# A nanobody against a RelA/SpoT domain protein

Our target is a RelA/SpoT domain protein from Lachnospiraceae.

Target sequence: MMEKLRKRGLREDVHTALQNTHDAIGIRIICSFVEEVYRIADWLEKRENIRMIEKKDYISYPKSNGYRSLHLIIRFAEKDLKNIAAEIQLRTIAIDFWAALEHQMKYKRNVQHEETIRNELKRCADEIASVDLSMQTIRELLQSEIWEYE

Starting nanobody: QVQLVESGGGVVQTGDSLMLSCTVSGHTFLLQLLGWFRQTPRKQREFVAAILRHFPRTIYGNSVKGRFTVSRDNAKNMVYLRMNSLKPEDTAVYFCAVGRSVGKNGRSLESYDYWGQGTQVTVSS

In silico complex, binder last:
Amino acid sequence: MMEKLRKRGLREDVHTALQNTHDAIGIRIICSFVEEVYRIADWLEKRENIRMIEKKDYISYPKSNGYRSLHLIIRFAEKDLKNIAAEIQLRTIAIDFWAALEHQMKYKRNVQHEETIRNELKRCADEIASVDLSMQTIRELLQSEIWEYE
Amino acid sequence: QVQLVESGGGVVQTGDSLMLSCTVSGHTFLLQLLGWFRQTPRKQREFVAAILRHFPRTIYGNSVKGRFTVSRDNAKNMVYLRMNSLKPEDTAVYFCAVGRSVGKNGRSLESYDYWGQGTQVTVSS
Repeated sequence: MMEKLRKRGLREDVHTALQNTHDAIGIRIICSFVEEVYRIADWLEKRENIRMIEKKDYISYPKSNGYRSLHLIIRFAEKDLKNIAAEIQLRTIAIDFWAALEHQMKYKRNVQHEETIRNELKRCADEIASVDLSMQTIRELLQSEIWEYE
Repeated sequence: QVQLVESGGGVVQTGDSLMLSCTVSGHTFLLQLLGWFRQTPRKQREFVAAILRHFPRTIYGNSVKGRFTVSRDNAKNMVYLRMNSLKPEDTAVYFCAVGRSVGKNGRSLESYDYWGQGTQVTVSS
């Protein structure tokens, strides 16, 4: 996942990229459930060989347009890897669905009704987030014995 | 951080109805479990009722089943407890609580991550 490096127009040799930018490696991880997004983030934060530089929780605090994702910027503690930075984007399937389509529509849109379209896209993002949590609740209920025997 | 504020408590007569409200604010997105507990000064906190935030499921304590109804309004981040046919035994401080997981069950105190400060309900004979 070197797309961010190419978009920035940075030098393409690995040695130079590792020395000059902390976003030299871009990784997107797609999970089935929101809980898994946070579990992976917590696991990464607890690794002794990883330094968490930045954590932006756009899932809990979405951007004004409804964009959701968990963004982590990490470095490695090992000496031979200490100059490598990675940006990790953690998403659910549903979050990624919205983000990909919203991006596609930006490239092709005319600007008529821009405010209404922006509001409806946000509404869709918020509905998708609600569905994510409903699906997670269903999975958790299937794992719980006590709720069945009320 | 999540903050909970209960309201609607007061003094009522045996047989009356009362509705408690709980306003949930802060980082509410991950909350899945919404509950009510009550406590008298010399007893342990007693489970009253719970509802799942994202699934139509409720549970009740045996002493309130059939008389109390828990409900929610997710758009307003509100949790409600309607208490009918109140008895002097229902006199207690009522606490709203919320949890980030459905947990093993909604009756256990450990299933809840955040608690309100409580509201007093007093039922006179």

Every structure and binding effect here is predicted by computation, not measured.

## CDR2, CDR3 and the target's C-terminal region

We begin in the binder's CDR2 with T58A and I59P, numbering each chain sequentially. Binder T58 grazes target E150, while binder I59 rests against target W147 and E150. The variant underperforms the starting design in silico and yields no reliable pose. Proline may distort the backbone, though we cannot separate the two substitutions.

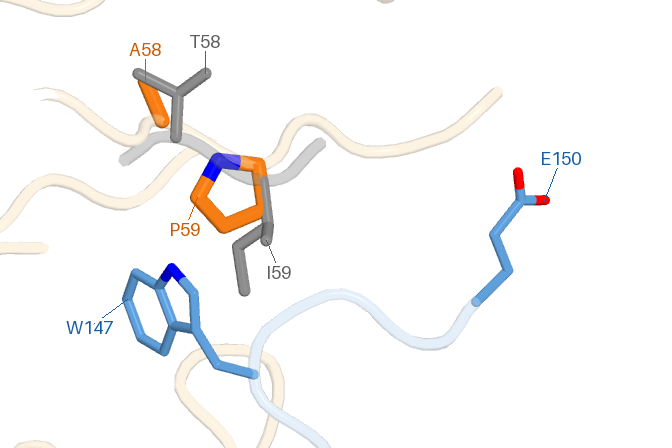
Binder I59P and T58A by target W147 and E150, with old side chains gray, new ones orange and target residues blue. In every panel, a dashed line is a polar contact in that particular model; the discussion ignores those that don't recur across predictions.

Now take I59L alone, at that same contact with target W147 and E150. Predicted binding is essentially unchanged, so the starting design remains our incumbent, the best so far. Leucine keeps only the W147 contact, suggesting that touching E150 from here matters little.

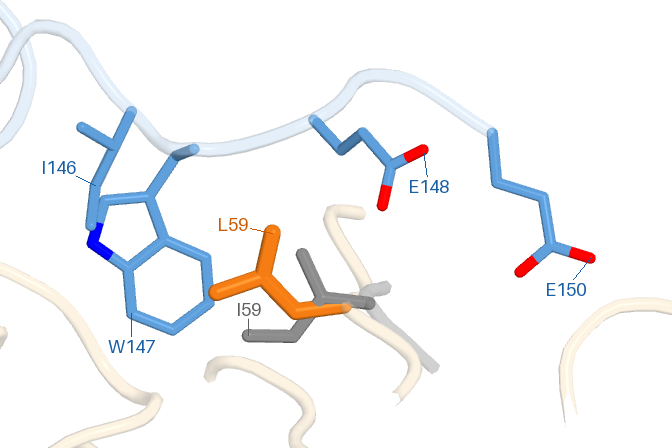
Binder I59L beside target W147 and E150.

Next come R57Y and G103R. Binder R57 lies against target W147, hydrogen-bonds to its backbone and forms a salt bridge with E150; binder G103, in CDR3, skims target S144 and W147. The calculation has no real preference, and the incumbent stays. The tyrosine meets target L141 and Y149, while the new arginine pairs with target E35 but approaches positively charged R139. Binder V102 also loses its backbone hydrogen bond to target E140, so gains and losses may cancel.

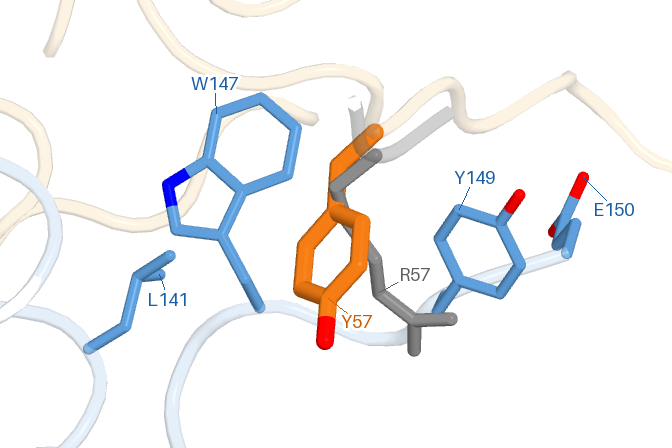
Binder R57Y among target L141, W147, Y149 and E150.

What about K104V, at a lysine that only brushes target S144, I146 and W147? This substitution is expected to hurt. Valine hardly reaches I146, and the pose shifts: binder H27 loses its hydrogen bond to target Y61, and binder F29 leaves target I59 and S60. The cost may therefore arise over in CDR1.

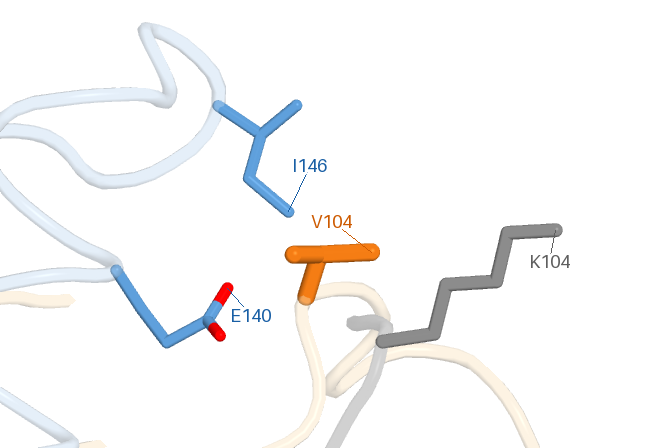
Binder K104V near target E140 and I146, with the old binder superimposed on the new pose.

Consider F55V with N105S. Binder F55 sits against target I138 and L141, and binder N105 against target I146. Predicted binding is stronger, and this becomes the incumbent. Valine contacts target T137, serine hydrogen-bonds to target E145, and binder P56 gains a backbone-to-backbone hydrogen bond with target E150. Smaller side chains may let the target's tail settle differently, but neither substitution can claim the credit alone.

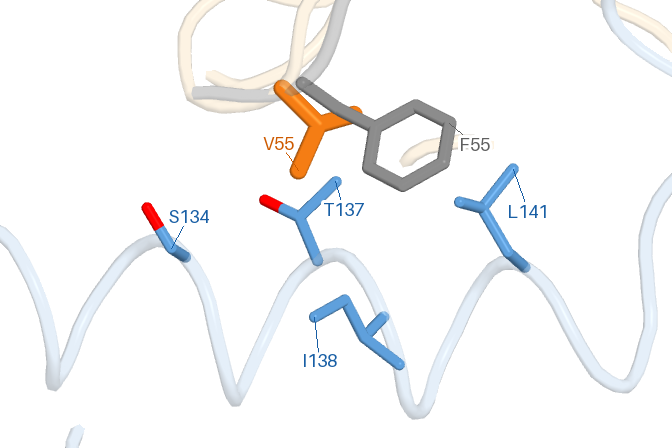
Binder F55V facing target S134, T137, I138 and L141.

Onto that we add H54Y and R57G. Binder H54 touches target L133 and hydrogen-bonds through its backbone to S134; binder R57 now lies against target W147 and Y149. The pair outperforms the incumbent in silico and is carried forward. Tyrosine keeps the backbone bond and spreads across target S130, L133 and S134, while glycine makes little contact. Binder P56 lets go of target E150, but binder F29 and Q32 gain contacts along the target helix. Fuller coverage of that helix plausibly explains the result.

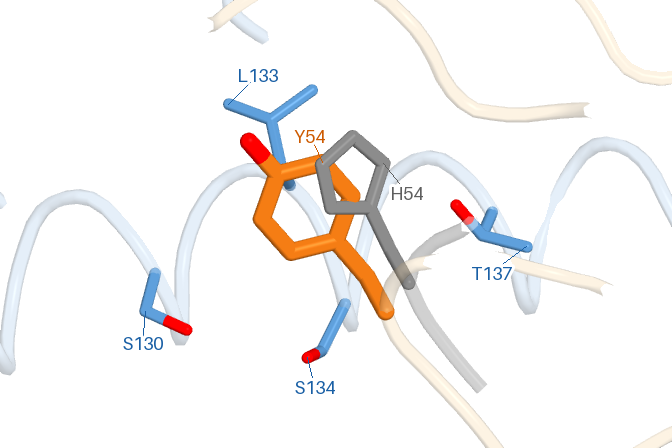
Binder H54Y alongside target S130, L133, S134 and T137.

The next variant combines binder I59Y and G106N, where the isoleucine leans on target W147 and the glycine just grazes it. The prediction is about level, so neither is kept. Tyrosine scarcely reaches target L141, and asparagine finds no lasting partner. A new hydrogen bond from binder S101 to target E140 may offset the lost packing.

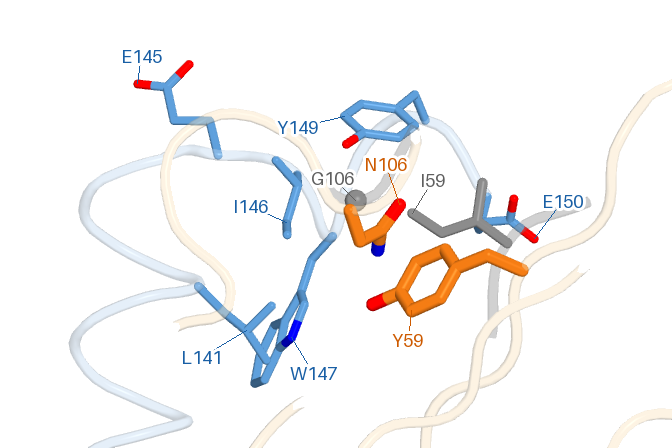
Binder I59Y and G106N with target residues including L141, W147 and Y149.

Suppose that same glycine, at the edge of target W147, changes alone through G106M. The variant is predicted to bind far worse. We have no dependable pose, so contacts cannot tell us why. Since asparagine is tolerated alongside I59Y, the trouble may be methionine's longer, nonpolar side chain more than the loss of glycine.

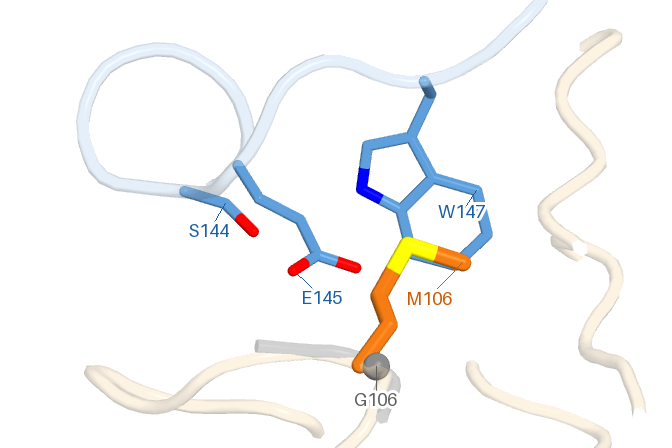
Binder G106M, overlaid on the earlier pose, near target S144, E145 and W147.

G103V replaces another CDR3 glycine, one in faint contact with target E140 and S144. The calculation favors it, giving us a new incumbent. Valine nestles against E140, and binder S101 gains a hydrogen bond to that same glutamate. This substitution stands alone, so it earns the credit; its branched side chain probably adds packing and steadies the loop.

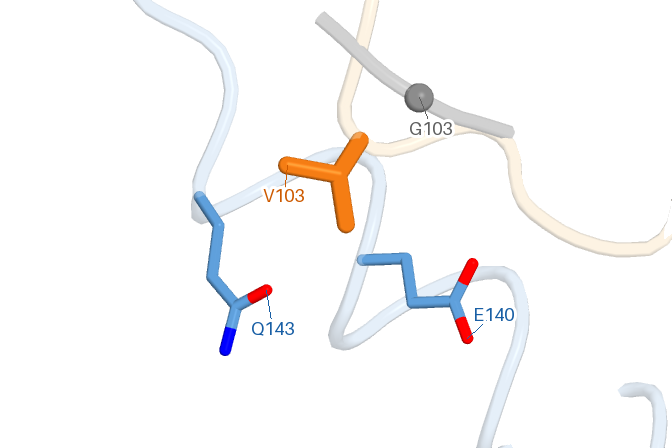
Binder G103V next to target E140 and Q143.

Back in CDR2, L52Y changes a leucine that now rests on target Y149. Predicted binding is weaker. Tyrosine reaches target L141 and W147 and hydrogen-bonds to the E148 backbone. However, binder L33 and I59 lose target Y149, and binder G106 loses its backbone bond to target E148. The larger ring seems to rearrange the tail at its neighbors' expense.

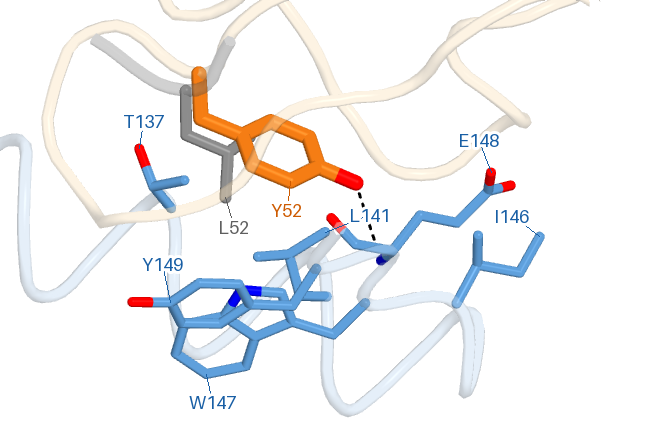
Binder L52Y amid target L141, W147, E148 and Y149.

## Along the target helix

Now we pair Y54Q with S101R. Binder Y54 covers target S130, L133 and S134, and binder S101 hydrogen-bonds to target E140. This variant is strongly disfavored by the calculation. Yet glutamine adds hydrogen bonds to target S130 and S134, and arginine forms salt bridges with target E35 and E140. The contacts do not explain the outcome, although stripping water from polar groups can cost more than their new bonds repay.

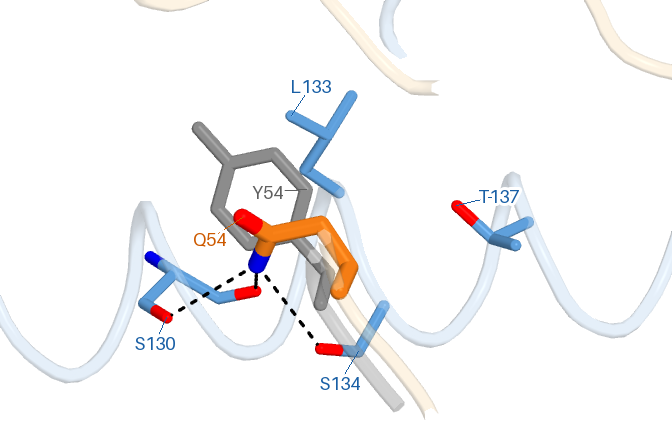
Binder Y54Q against target S130, L133, S134 and T137.

## CDR1 and CDR3, from helix to tail

Take F29Y with S105R. Binder F29 sits among target I59, A129 and L133, while binder S105 hydrogen-bonds to target E148. Predicted binding hardly moves, and the incumbent holds. Tyrosine preserves the ring's contacts and adds a hydrogen bond to the target A129 backbone; arginine forms a salt bridge with E148. Each appears to do much the same job as its predecessor.

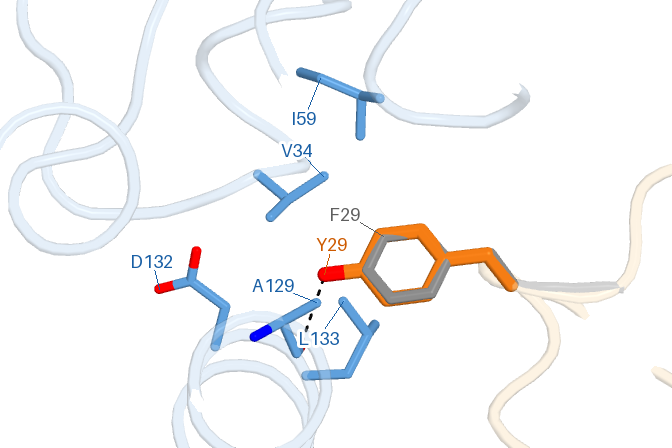
Binder F29Y surrounded by target I59, A129 and L133.

With F29M alone, a flexible chain replaces the ring touching target I59, A129 and L133. The variant underperforms in silico. Methionine keeps target I59 and L133 but trades A129 for Y38, and binder Q32 and Y54 lose some helix packing. An aromatic ring here may help seat the neighboring residues too.

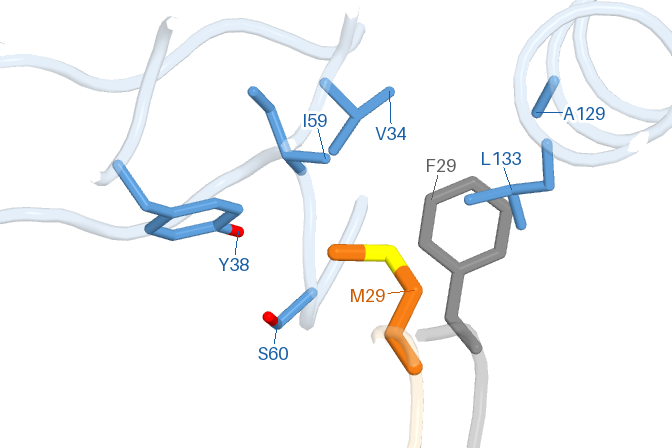
Binder F29M with target Y38, I59, A129 and L133.

F29D and S105G revisit the ring on that nonpolar target patch and the serine bonded to target E148. Together they are expected to hurt badly. Both new residues make only glancing contacts, and binder G106 loses its backbone bond to target E148. A carboxylate probably suits the patch poorly, though losing the serine may contribute.

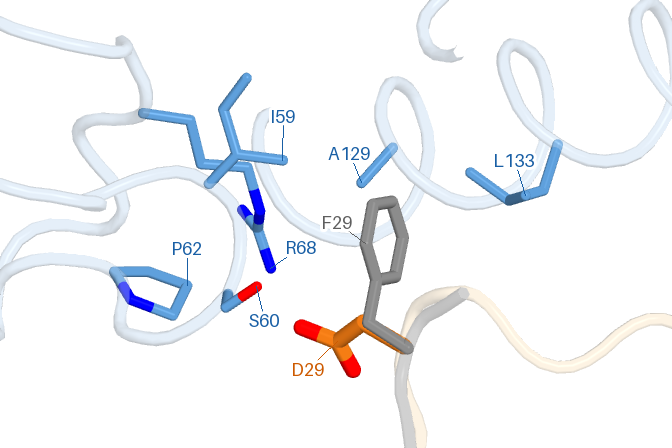
Binder F29D near target I59, S60, P62, R68 and L133.

Another variant joins H27I to F29M. Binder H27 both rests on target Y61 and hydrogen-bonds to it, while binder F29 occupies its nonpolar patch. Predicted binding is far weaker, with no trustworthy pose. The drop exceeds that of F29M alone, suggesting that the histidine matters; isoleucine's side chain cannot make its hydrogen bond.

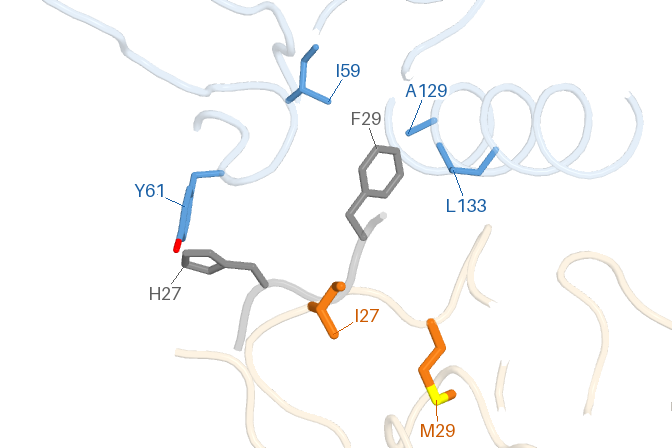
Binder F29M and H27I, overlaid on the earlier pose, by target I59, Y61, A129 and L133.

Now consider L33F and S101N, where the leucine touches target Y149 and the serine hydrogen-bonds to target E140. The variant underperforms by a wide margin in silico. Phenylalanine meets target W147 instead, and asparagine fails to keep the E140 bond. Binder Q32 loses its bond to the target T137 backbone, and binder S105 its bond to target E148. Added bulk at either position may unsettle both helix and tail contacts.

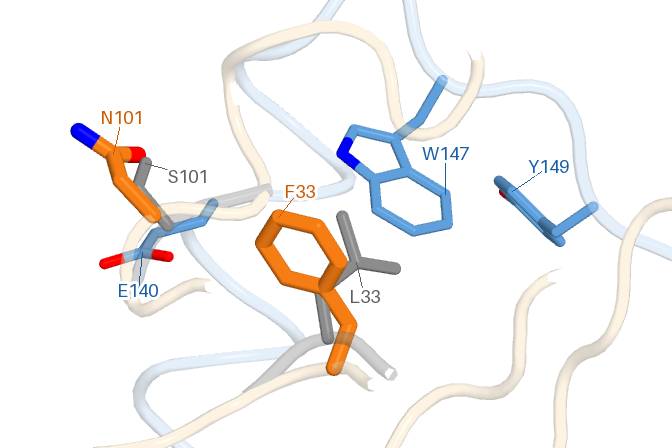
Binder L33F and S101N beside target E140, W147 and Y149.

## The whole interface

The best design carries H54Y, F55V, R57G, G103V and N105S, and is predicted to bind far better than the starting nanobody.

Final sequence: QVQLVESGGGVVQTGDSLMLSCTVSGHTFLLQLLGWFRQTPRKQREFVAAILRYVPGTIYGNSVKGRFTVSRDNAKNMVYLRMNSLKPEDTAVYFCAVGRSVVKSGRSLESYDYWGQGTQVTVSS

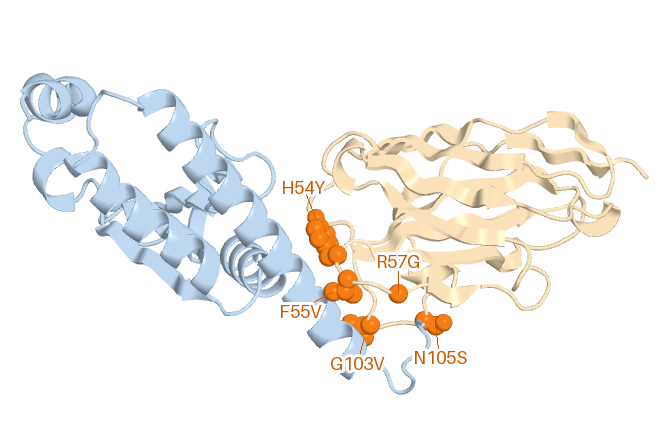
The final complex, with the target pale blue, the binder pale orange and side chains that differ from the start as orange spheres.

So what does this target want? In CDR1, the predictions favor an aromatic ring at binder position 29 against target I59, A129 and L133, with binder H27 hydrogen-bonding to target Y61 and binder Q32 to target T137 and E140. In CDR2, they favor tyrosine at 54 and compact valine at 55 along the helix, though each arrives with a partner substitution.

In CDR3, the calculation prefers modest side chains around target E140: binder S101 for a hydrogen bond, and V102 and V103 for packing. At the tail, the favored design sets aliphatic binder L33, L52 and I59 against target Y149, while binder S105, the G106 backbone and R107 engage target E148.

The predictions argue against losing the ring at binder position 29, and against tyrosine at 52, valine at 104 or methionine at 106. Less certainly, because the evidence comes from pairs, they disfavor isoleucine at 27, glutamine at 54, proline at 59 and larger residues at 33 or 101. Extra hydrogen bonds and salt bridges do not by themselves ensure stronger predicted binding, so check what each substitution costs the rest of the interface.